# Tuning a nanobody against an SNF2 family protein

The target is a superfamily II DNA/RNA helicase, SNF2 family protein, from Pseudomonadales, possibly a single domain of it.

Target sequence: MTVSAAESSSRNLLLRMKEGGFDFARIHAIDFYVVFPAQAPAQRAAQLFRGESLNTQVYLRANGSWYLQVSKVMHASHAEIDDFEHSLEALVLPFGGIADGWGVTQEPGTSCAESPGRF

Starting nanobody (numbered sequentially, not by an antibody scheme): QVQLVESGGGSVQAGGSLRLSCAASGNISSFYAMGWFRQGPGKEREGVASIRISSGGTYYTDSVKGRFTISQDNAKNTIYLQMNSLKPEDTAMYFCAGPFRPGDPELPGRYAFYWGRGTQVTVSS

Predicted complex (target, then binder):
């Protein structure tokens, strides 16, 4: 069976989380990242993510890229993450946003929980 | 560094087709996603279509759904935008872009949004 590249990447991260002892039975704040060419469109796109389980931050990374972080309280399941990423990508594209992965900043065993590059 | 080079732009009559290409000088697997953007005369730049490189998942704005198709060829480090049923409103400079994340641990802080220089598409009525 051929696994899609996105499913493979998320499955690999989820597998590393499992090996690190991540508690999949609990809900967590999952952070989704979107890169924008400028601050203003990122701020406008941020207004689309309103809800009791959602939080947003817009910030400038050291490399000069503007990011929108959308944090959603949810289970760290492949299906739920994929579903939200699909919705996220469709919503941010008109504002010039492109998805840049997801991660979890949870303790303990969370050192392998982020999809962005090394730190 | 990575460079993105667009090609395939040109002039066509309404109802025509064009295929844009965006070749990357590096491995496109180092992009989480890539997209096509456009900027028409006197307008702000807007996203048109995007593709998540790892999954192949595609996303389109409403104005181009059903007419445009984004695709990738990882062996050629290239993404494409097939544009069918072109309208005068599609006239714009088209750019490819995306966040580049090199897998090399010796390149910290290189997560940047890279832009091509653009290719002009002109659709006459």
């Amino acid at each position: 069976m051929t696994v899609s590249a996105a499913e493979s990447s998320s499955r690999n991260l989820l597998l590393r989380m499992k090996e690190g002892g991540f508690d999949f039975a609990r809900i967590h704040a999952i952070d989704f990242y979107v890169v924008f060419p400028a601050q203003a469109p990122a701020q406008r796109a941020a207004q689309l993510f309103r809800g009791e389980s959602l939080n947003t931050q817009v910030y400038l990374r050291a490399n000069g890229s503007w990011y929108l972080q959308v944090s959603k309280v949810m289970h760290a399941s492949h299906a739920e993450i994929d579903d939200f990423e699909h919705s996220l990508e469709a919503l941010v594209l008109p504002f010039g946003g492109i998805a840049d992965g997801w991660g979890v900043t949870q303790e303990p065993g969370t050192s392998c929980a982020e999809s962005p590059g090394r730190f | 560094q990575v460079q993105l080079v667009e090609s395939g732009g040109g002039s066509v009559q309404a109802g025509g087709s064009l295929r844009l290409s965006c070749a990357a000088s590096g491995n496109i697997s180092s992009f989480y996603a890539m997209g096509w953007f456009r900027q028409g005369p006197g307008k702000e730049r807007e996203g048109v279509a995007s593709i998540r490189i790892s999954s192949g998942g595609t996303y389109y704005t409403d104005s181009v759904k059903g007419r445009f198709t984004i695709s990738q060829d990882n062996a050629k480090n290239t993404i494409y935008l097939q544009m069918n049923s072109l309208k005068p409103e599609d006239t714009a400079m088209y750019f490819c872009a995306g966040p580049f994340r090199p897998g090399d641990p010796e390149l910290p802080g290189r997560y940047a949004f890279y832009w091509g220089r653009g290719t002009q598409v002109t659709v006459s009525s």

All structures and binding effects here are computed predictions, not experimental findings.

## S50V and G98T

The binder's Ser50, in CDR2, grazes target Leu93, while Gly98 in CDR3 has no lasting contact. What is the net effect of making both replacements?

Result: A predicted loss in binding, so the starting design remains the parent. The variant has no reliable pose. Branched side chains may crowd these positions, but neither replacement can be blamed individually.

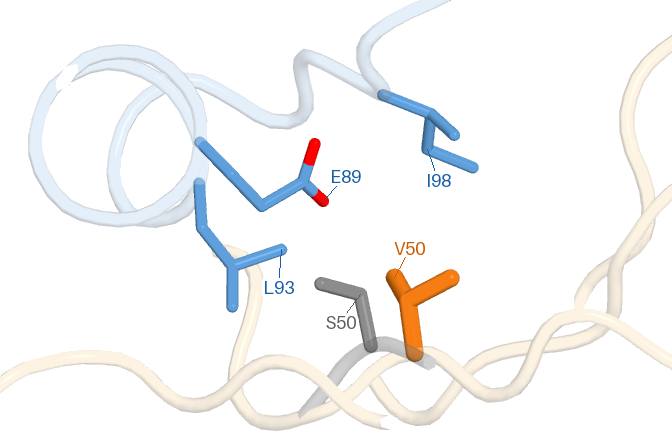
S50V near target Glu89, Leu93 and Ile98, with the old side chain gray, the new one orange and target residues blue. Dashes in these pictures mark polar contacts in a single prediction; the text follows the consensus of the predictions, so the two can differ.

## F113S

Phe113 in CDR3 rests against target Val35 and Ile98, and its backbone hydrogen-bonds to Ser65. How would serine change the interaction?

Result: It is predicted to weaken it. No convincing pose emerges, suggesting that this parent depends on the ring to cover those hydrophobic strand residues.

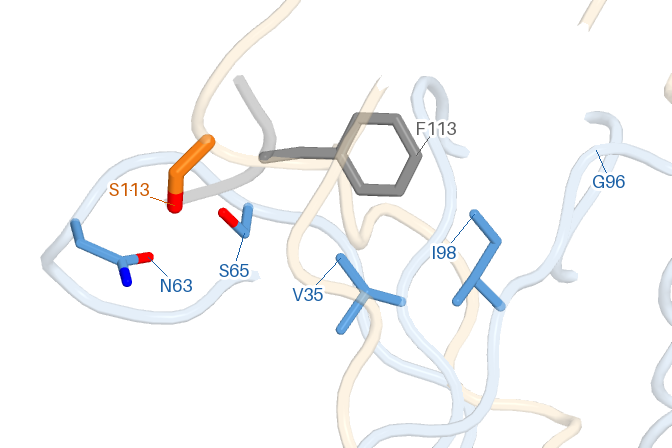
F113S overlaid on the parent's pose, near target Val35, Ser65 and Ile98.

## R101F and F113L

Arg101 in CDR3 forms a salt bridge with target Asp100 and hydrogen-bonds to its backbone. Phe113 covers target Val35 and Ile98. Do these replacements make a weaker binder?

Result: Yes, weaker by prediction, with no settled pose. Phenylalanine cannot reproduce arginine's polar bonds, a plausible cause, though the smaller leucine may also contribute.

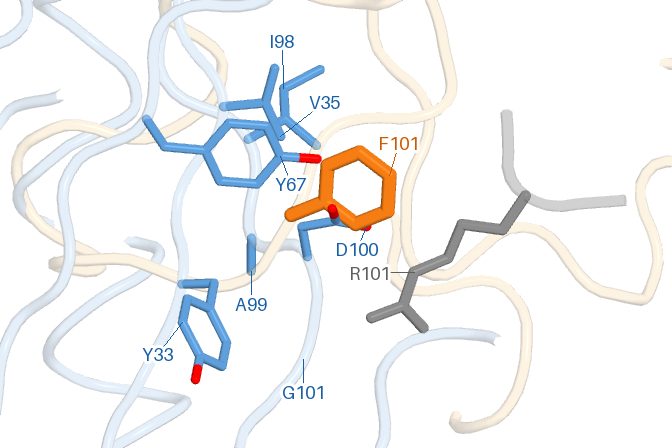
R101F overlaid on the parent's pose, near target Tyr33, Tyr67 and Asp100.

## S55Q and P105D

Ser55 in CDR2 brushes target Ala5 and Ala6, and Pro105 in CDR3 brushes Arg118. What does this pair do to binding overall?

Result: A net loss is predicted, and the pose becomes uncertain. Such faint contacts do not explain it, although losing proline might loosen CDR3.

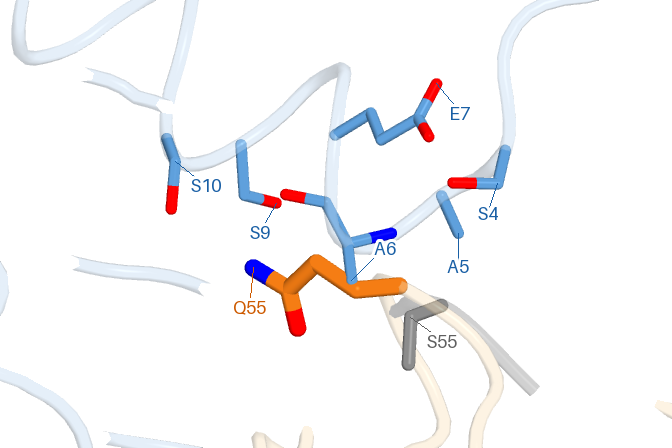
S55Q overlaid on the parent's pose, near target Ala5, Ala6 and Glu7.

## A112G

Ala112 in CDR3 makes only glancing contact with target Asn63 and Ser65. How would removing its methyl group affect the interaction?

Result: It is predicted to strengthen it greatly, and this variant becomes the parent. Gly112 just grazes Asn63, and the binder's Tyr111 loses a backbone hydrogen bond to that residue, so the contacts do not explain the gain. Glycine may let the loop adopt a shape that a side chain hinders.

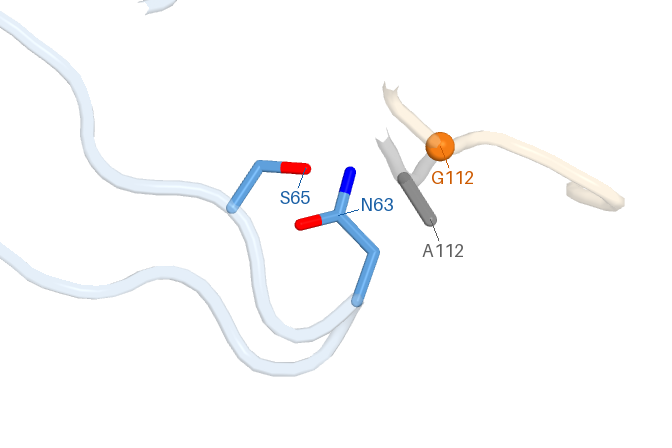
A112G beside target Asn63 and Ser65.

## Y32F and R52E

Tyr32 in CDR1 hydrogen-bonds to target Glu85 and packs against it, Ala99, Asp100 and Gly101. Arg52 in CDR2 forms salt bridges with target Asp82, Glu85 and Glu89. Is the variant a weaker binder?

Result: Yes, much weaker in the model, with no dependable pose. Phenylalanine lacks the bonding hydroxyl, and glutamate brings negative charge to an acidic patch. Repulsion seems likely, but the two effects cannot be separated.

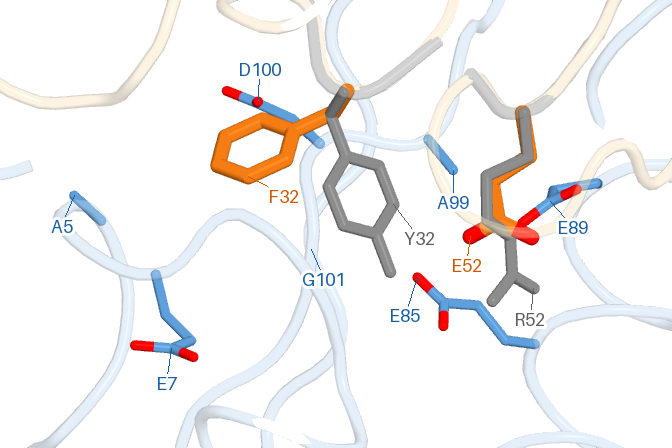
Y32F and R52E overlaid on the parent's pose, near target Glu85, Glu89 and Asp100.

## I28L and Y59I

Ile28 in CDR1 has no regular contact with the target. Tyr59 in CDR2 lies against His86, Glu89 and Ala90 of a target helix and hydrogen-bonds to Glu89. What is the net effect of replacing both?

Result: A predicted gain, and both replacements pass into the new parent. Ile59 gives up the hydrogen bond but keeps the packing and extends it to Leu93, whose backbone now bonds to that of binder Gly47. A compact hydrophobic side chain may fit this helix better. Leu28 still makes no lasting contact, though an indirect contribution remains possible.

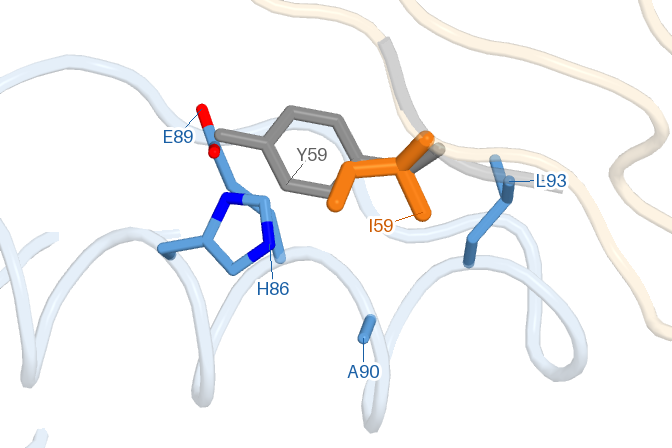
Y59I against target His86, Glu89, Ala90 and Leu93.

## R52Y and R101Y

Binder Arg52 pairs with target Asp82, Glu85 and Glu89, and Arg101 with target Asp100. How would two tyrosines alter the interaction?

Result: They are predicted to weaken it sharply. Tyr52 packs against Glu89 and hydrogen-bonds to it, Tyr101 scarcely reaches Asp100, and binder Phe37 loses contact with Ile98. Neutral rings probably cannot make up for the missing salt bridges, though each position's share is unknown.

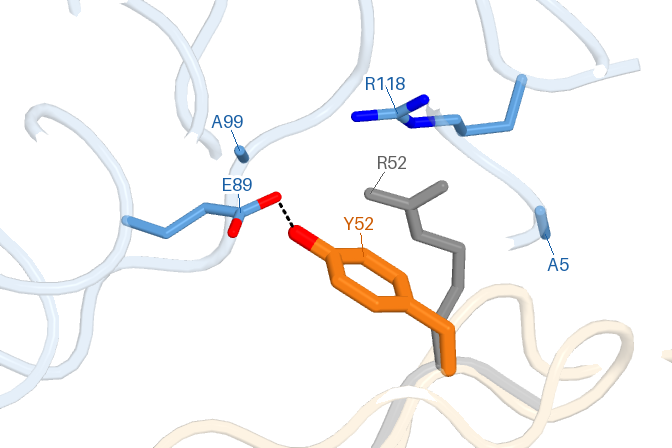
R52Y near target Glu89 and Ala99, with the parent overlaid on the variant's pose.

## Y32H

Binder Tyr32 spans target Glu85 on the helix and Ala99 to Gly101 on a strand. Does histidine here make the binder weaker?

Result: Yes, predicted binding falls. His32 still packs against Asp100 and Gly101 and hydrogen-bonds to the Gly101 backbone, but loses Glu85 and Ala99. It seems too short to bridge helix and strand.

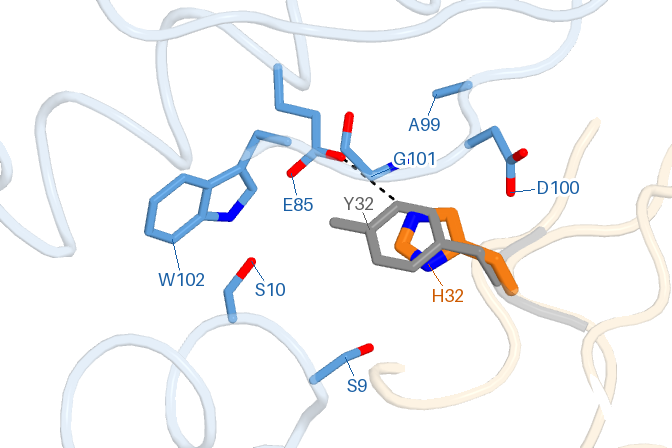
Y32H near target Glu85, Ala99, Asp100 and Gly101.

## G35A and G112D

Gly35 in CDR1 lightly touches target Ile98, as Gly112 does Asn63 and Ser65. Where do these replacements leave binding?

Result: At a large predicted loss. Ala35 packs against Ile98, but Asp112 finds no stable partner, and binder Arg101 loses its salt bridge and hydrogen bond to target Asp100. A distorted CDR3 would fit the earlier preference for glycine at 112, although Ala35 could share the blame.

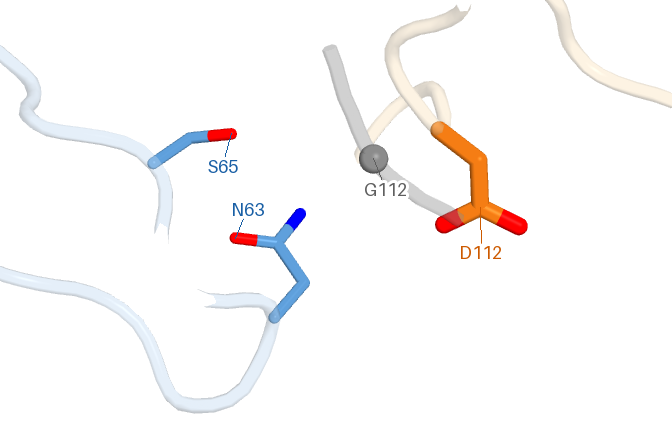
G112D beside target Asn63 and Ser65.

## F113S with Leu28, Ile59 and Gly112

In the current parent, Phe113 packs against target Val35 and Ile98. How would serine change the interaction in this setting?

Result: It is predicted to strengthen it, and the variant becomes the parent. Ser113 keeps contact with Val35, and its backbone hydrogen-bonds to Asn63 and Ser65. Nearby, binder Pro108 packs against target Gly101, while the backbones of Gly109 and Gly112 bond to target Asp100 and Tyr67, respectively.

The same replacement lowered predicted binding in the starting design. Perhaps the adjacent Gly112 now lets the loop settle closer once the ring is gone, though the parents also differ at 28 and 59.

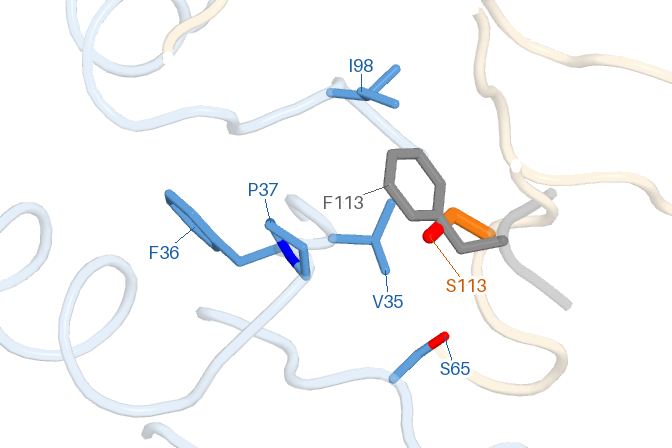
F113S near target Val35, Ser65 and Ile98.

## P105W

Pro105 in CDR3 has no persistent target contact in this parent. Does tryptophan make it a weaker binder?

Result: Yes, far weaker by prediction, and no trustworthy pose remains. Lost contacts cannot account for this. The bulky ring may disrupt the loop's shape or its approach to the target.

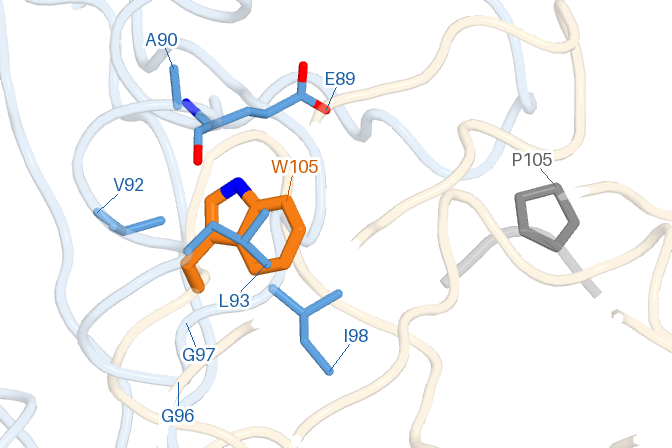
P105W overlaid on the parent's pose, near target Glu89, Leu93 and Ile98.

## S50R and P105H

Binder Ser50 only skims target Leu93, and Pro105 holds no steady contact. What is the net effect of these replacements?

Result: Essentially no predicted change, so the parent stays. Arg50 forms a salt bridge with Glu89 and packs against Ile98, which binder Ala33 now also contacts. His105 grazes target Arg16. However, binder Tyr32 stops packing against Glu85, and Ile59 against Ala90, so gains and losses may cancel. Proline is evidently not indispensable at 105, at least alongside Arg50.

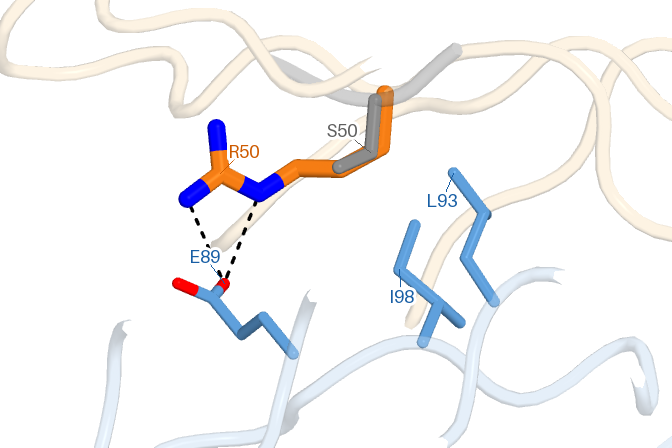
S50R near target Glu89, Leu93 and Ile98.

## P99Y

Pro99 in CDR3 nestles against target Val35, Ile98 and Asp100. How would tyrosine affect the interaction?

Result: It is predicted to weaken it substantially. Tyr99 keeps that packing and adds hydrogen bonds to target Tyr67 and Asp100, but the binder shifts. Despite new contacts through binder Gly47 and Tyr111, Tyr32 loses its hold on Glu85 and Ala99. The larger ring probably gains local contacts at the expense of overall fit.

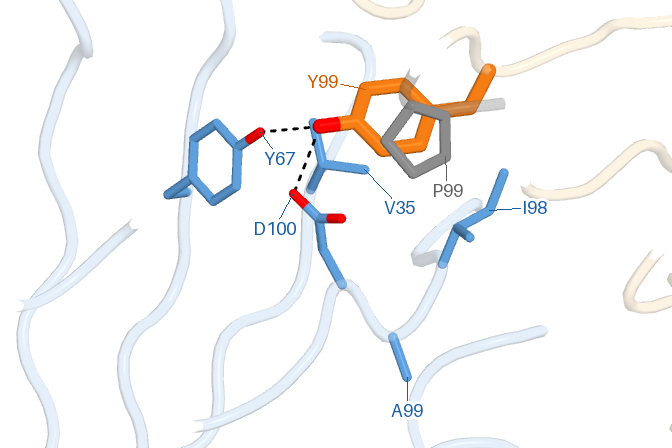
P99Y near target Val35, Tyr67, Ile98 and Asp100.

## Y32E

Binder Tyr32 hydrogen-bonds to target Glu85 and lies along Ala99 to Gly101. Would glutamate give a weaker binder?

Result: Yes, a much weaker one in the model, with no credible pose. Glutamate removes the aromatic surface and is probably repelled by target Glu85 and Asp100.

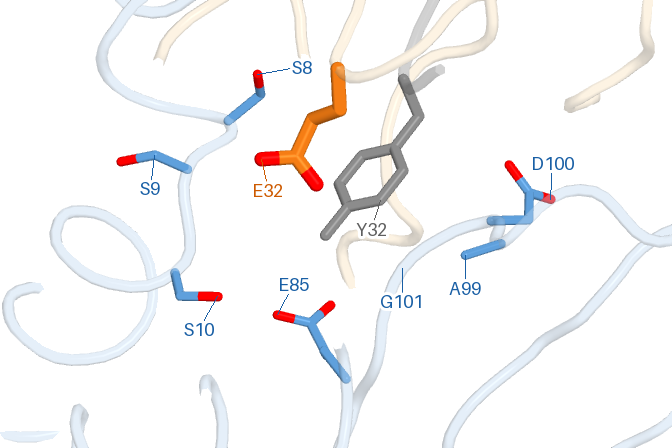
Y32E overlaid on the parent's pose, near target Glu85, Asp100 and Gly101.

## The final design

The best design carries I28L, Y59I, A112G and F113S. It has a confidently modelled interface and is predicted to bind far better than the start.

Final sequence: QVQLVESGGGSVQAGGSLRLSCAASGNLSSFYAMGWFRQGPGKEREGVASIRISSGGTIYTDSVKGRFTISQDNAKNTIYLQMNSLKPEDTAMYFCAGPFRPGDPELPGRYGSYWGRGTQVTVSS

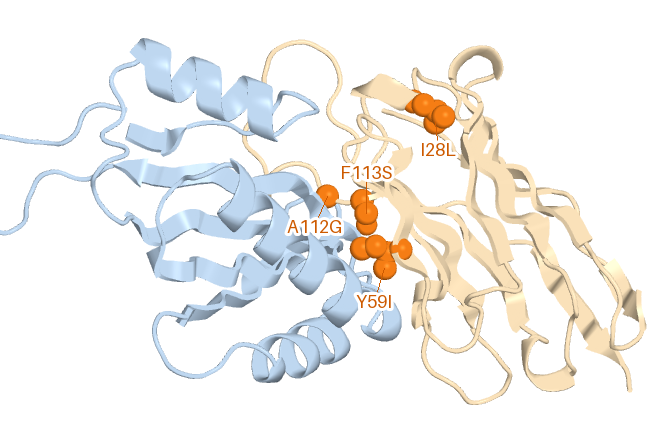
The final complex, with the target pale blue, the binder pale orange and side chains that differ from the start as orange spheres.

## What this target wants

The predictions favor positive charge facing the target's acidic residues: binder Arg52 against Glu85 and Glu89, and Arg101 against Asp100. These arginines were only replaced in paired changes, so their individual importance is inferred. At 32, tyrosine is favored, apparently for a ring and hydroxyl that together span helix and strand.

Hydrophobic packing carries much of the rest. Binder Ile59 and Thr61 meet the helix around Leu93, compact Pro99 covers Val35 and Ile98, and framework Phe37 and Trp115 rest on target Ile98 and Pro37, respectively. Binder Glu44 adds a salt bridge with target Arg44.

Late in CDR3, the predictions favor glycine at 112 and, in the improved background, serine at 113, where the backbone bonds to target Asn63, Ser65 and Tyr67. They disfavor negative charge near the acidic patches, histidine at 32, tyrosine at 99 and tryptophan at 105. Extra contacts are not expected to help if they displace the ones already holding the binder in place.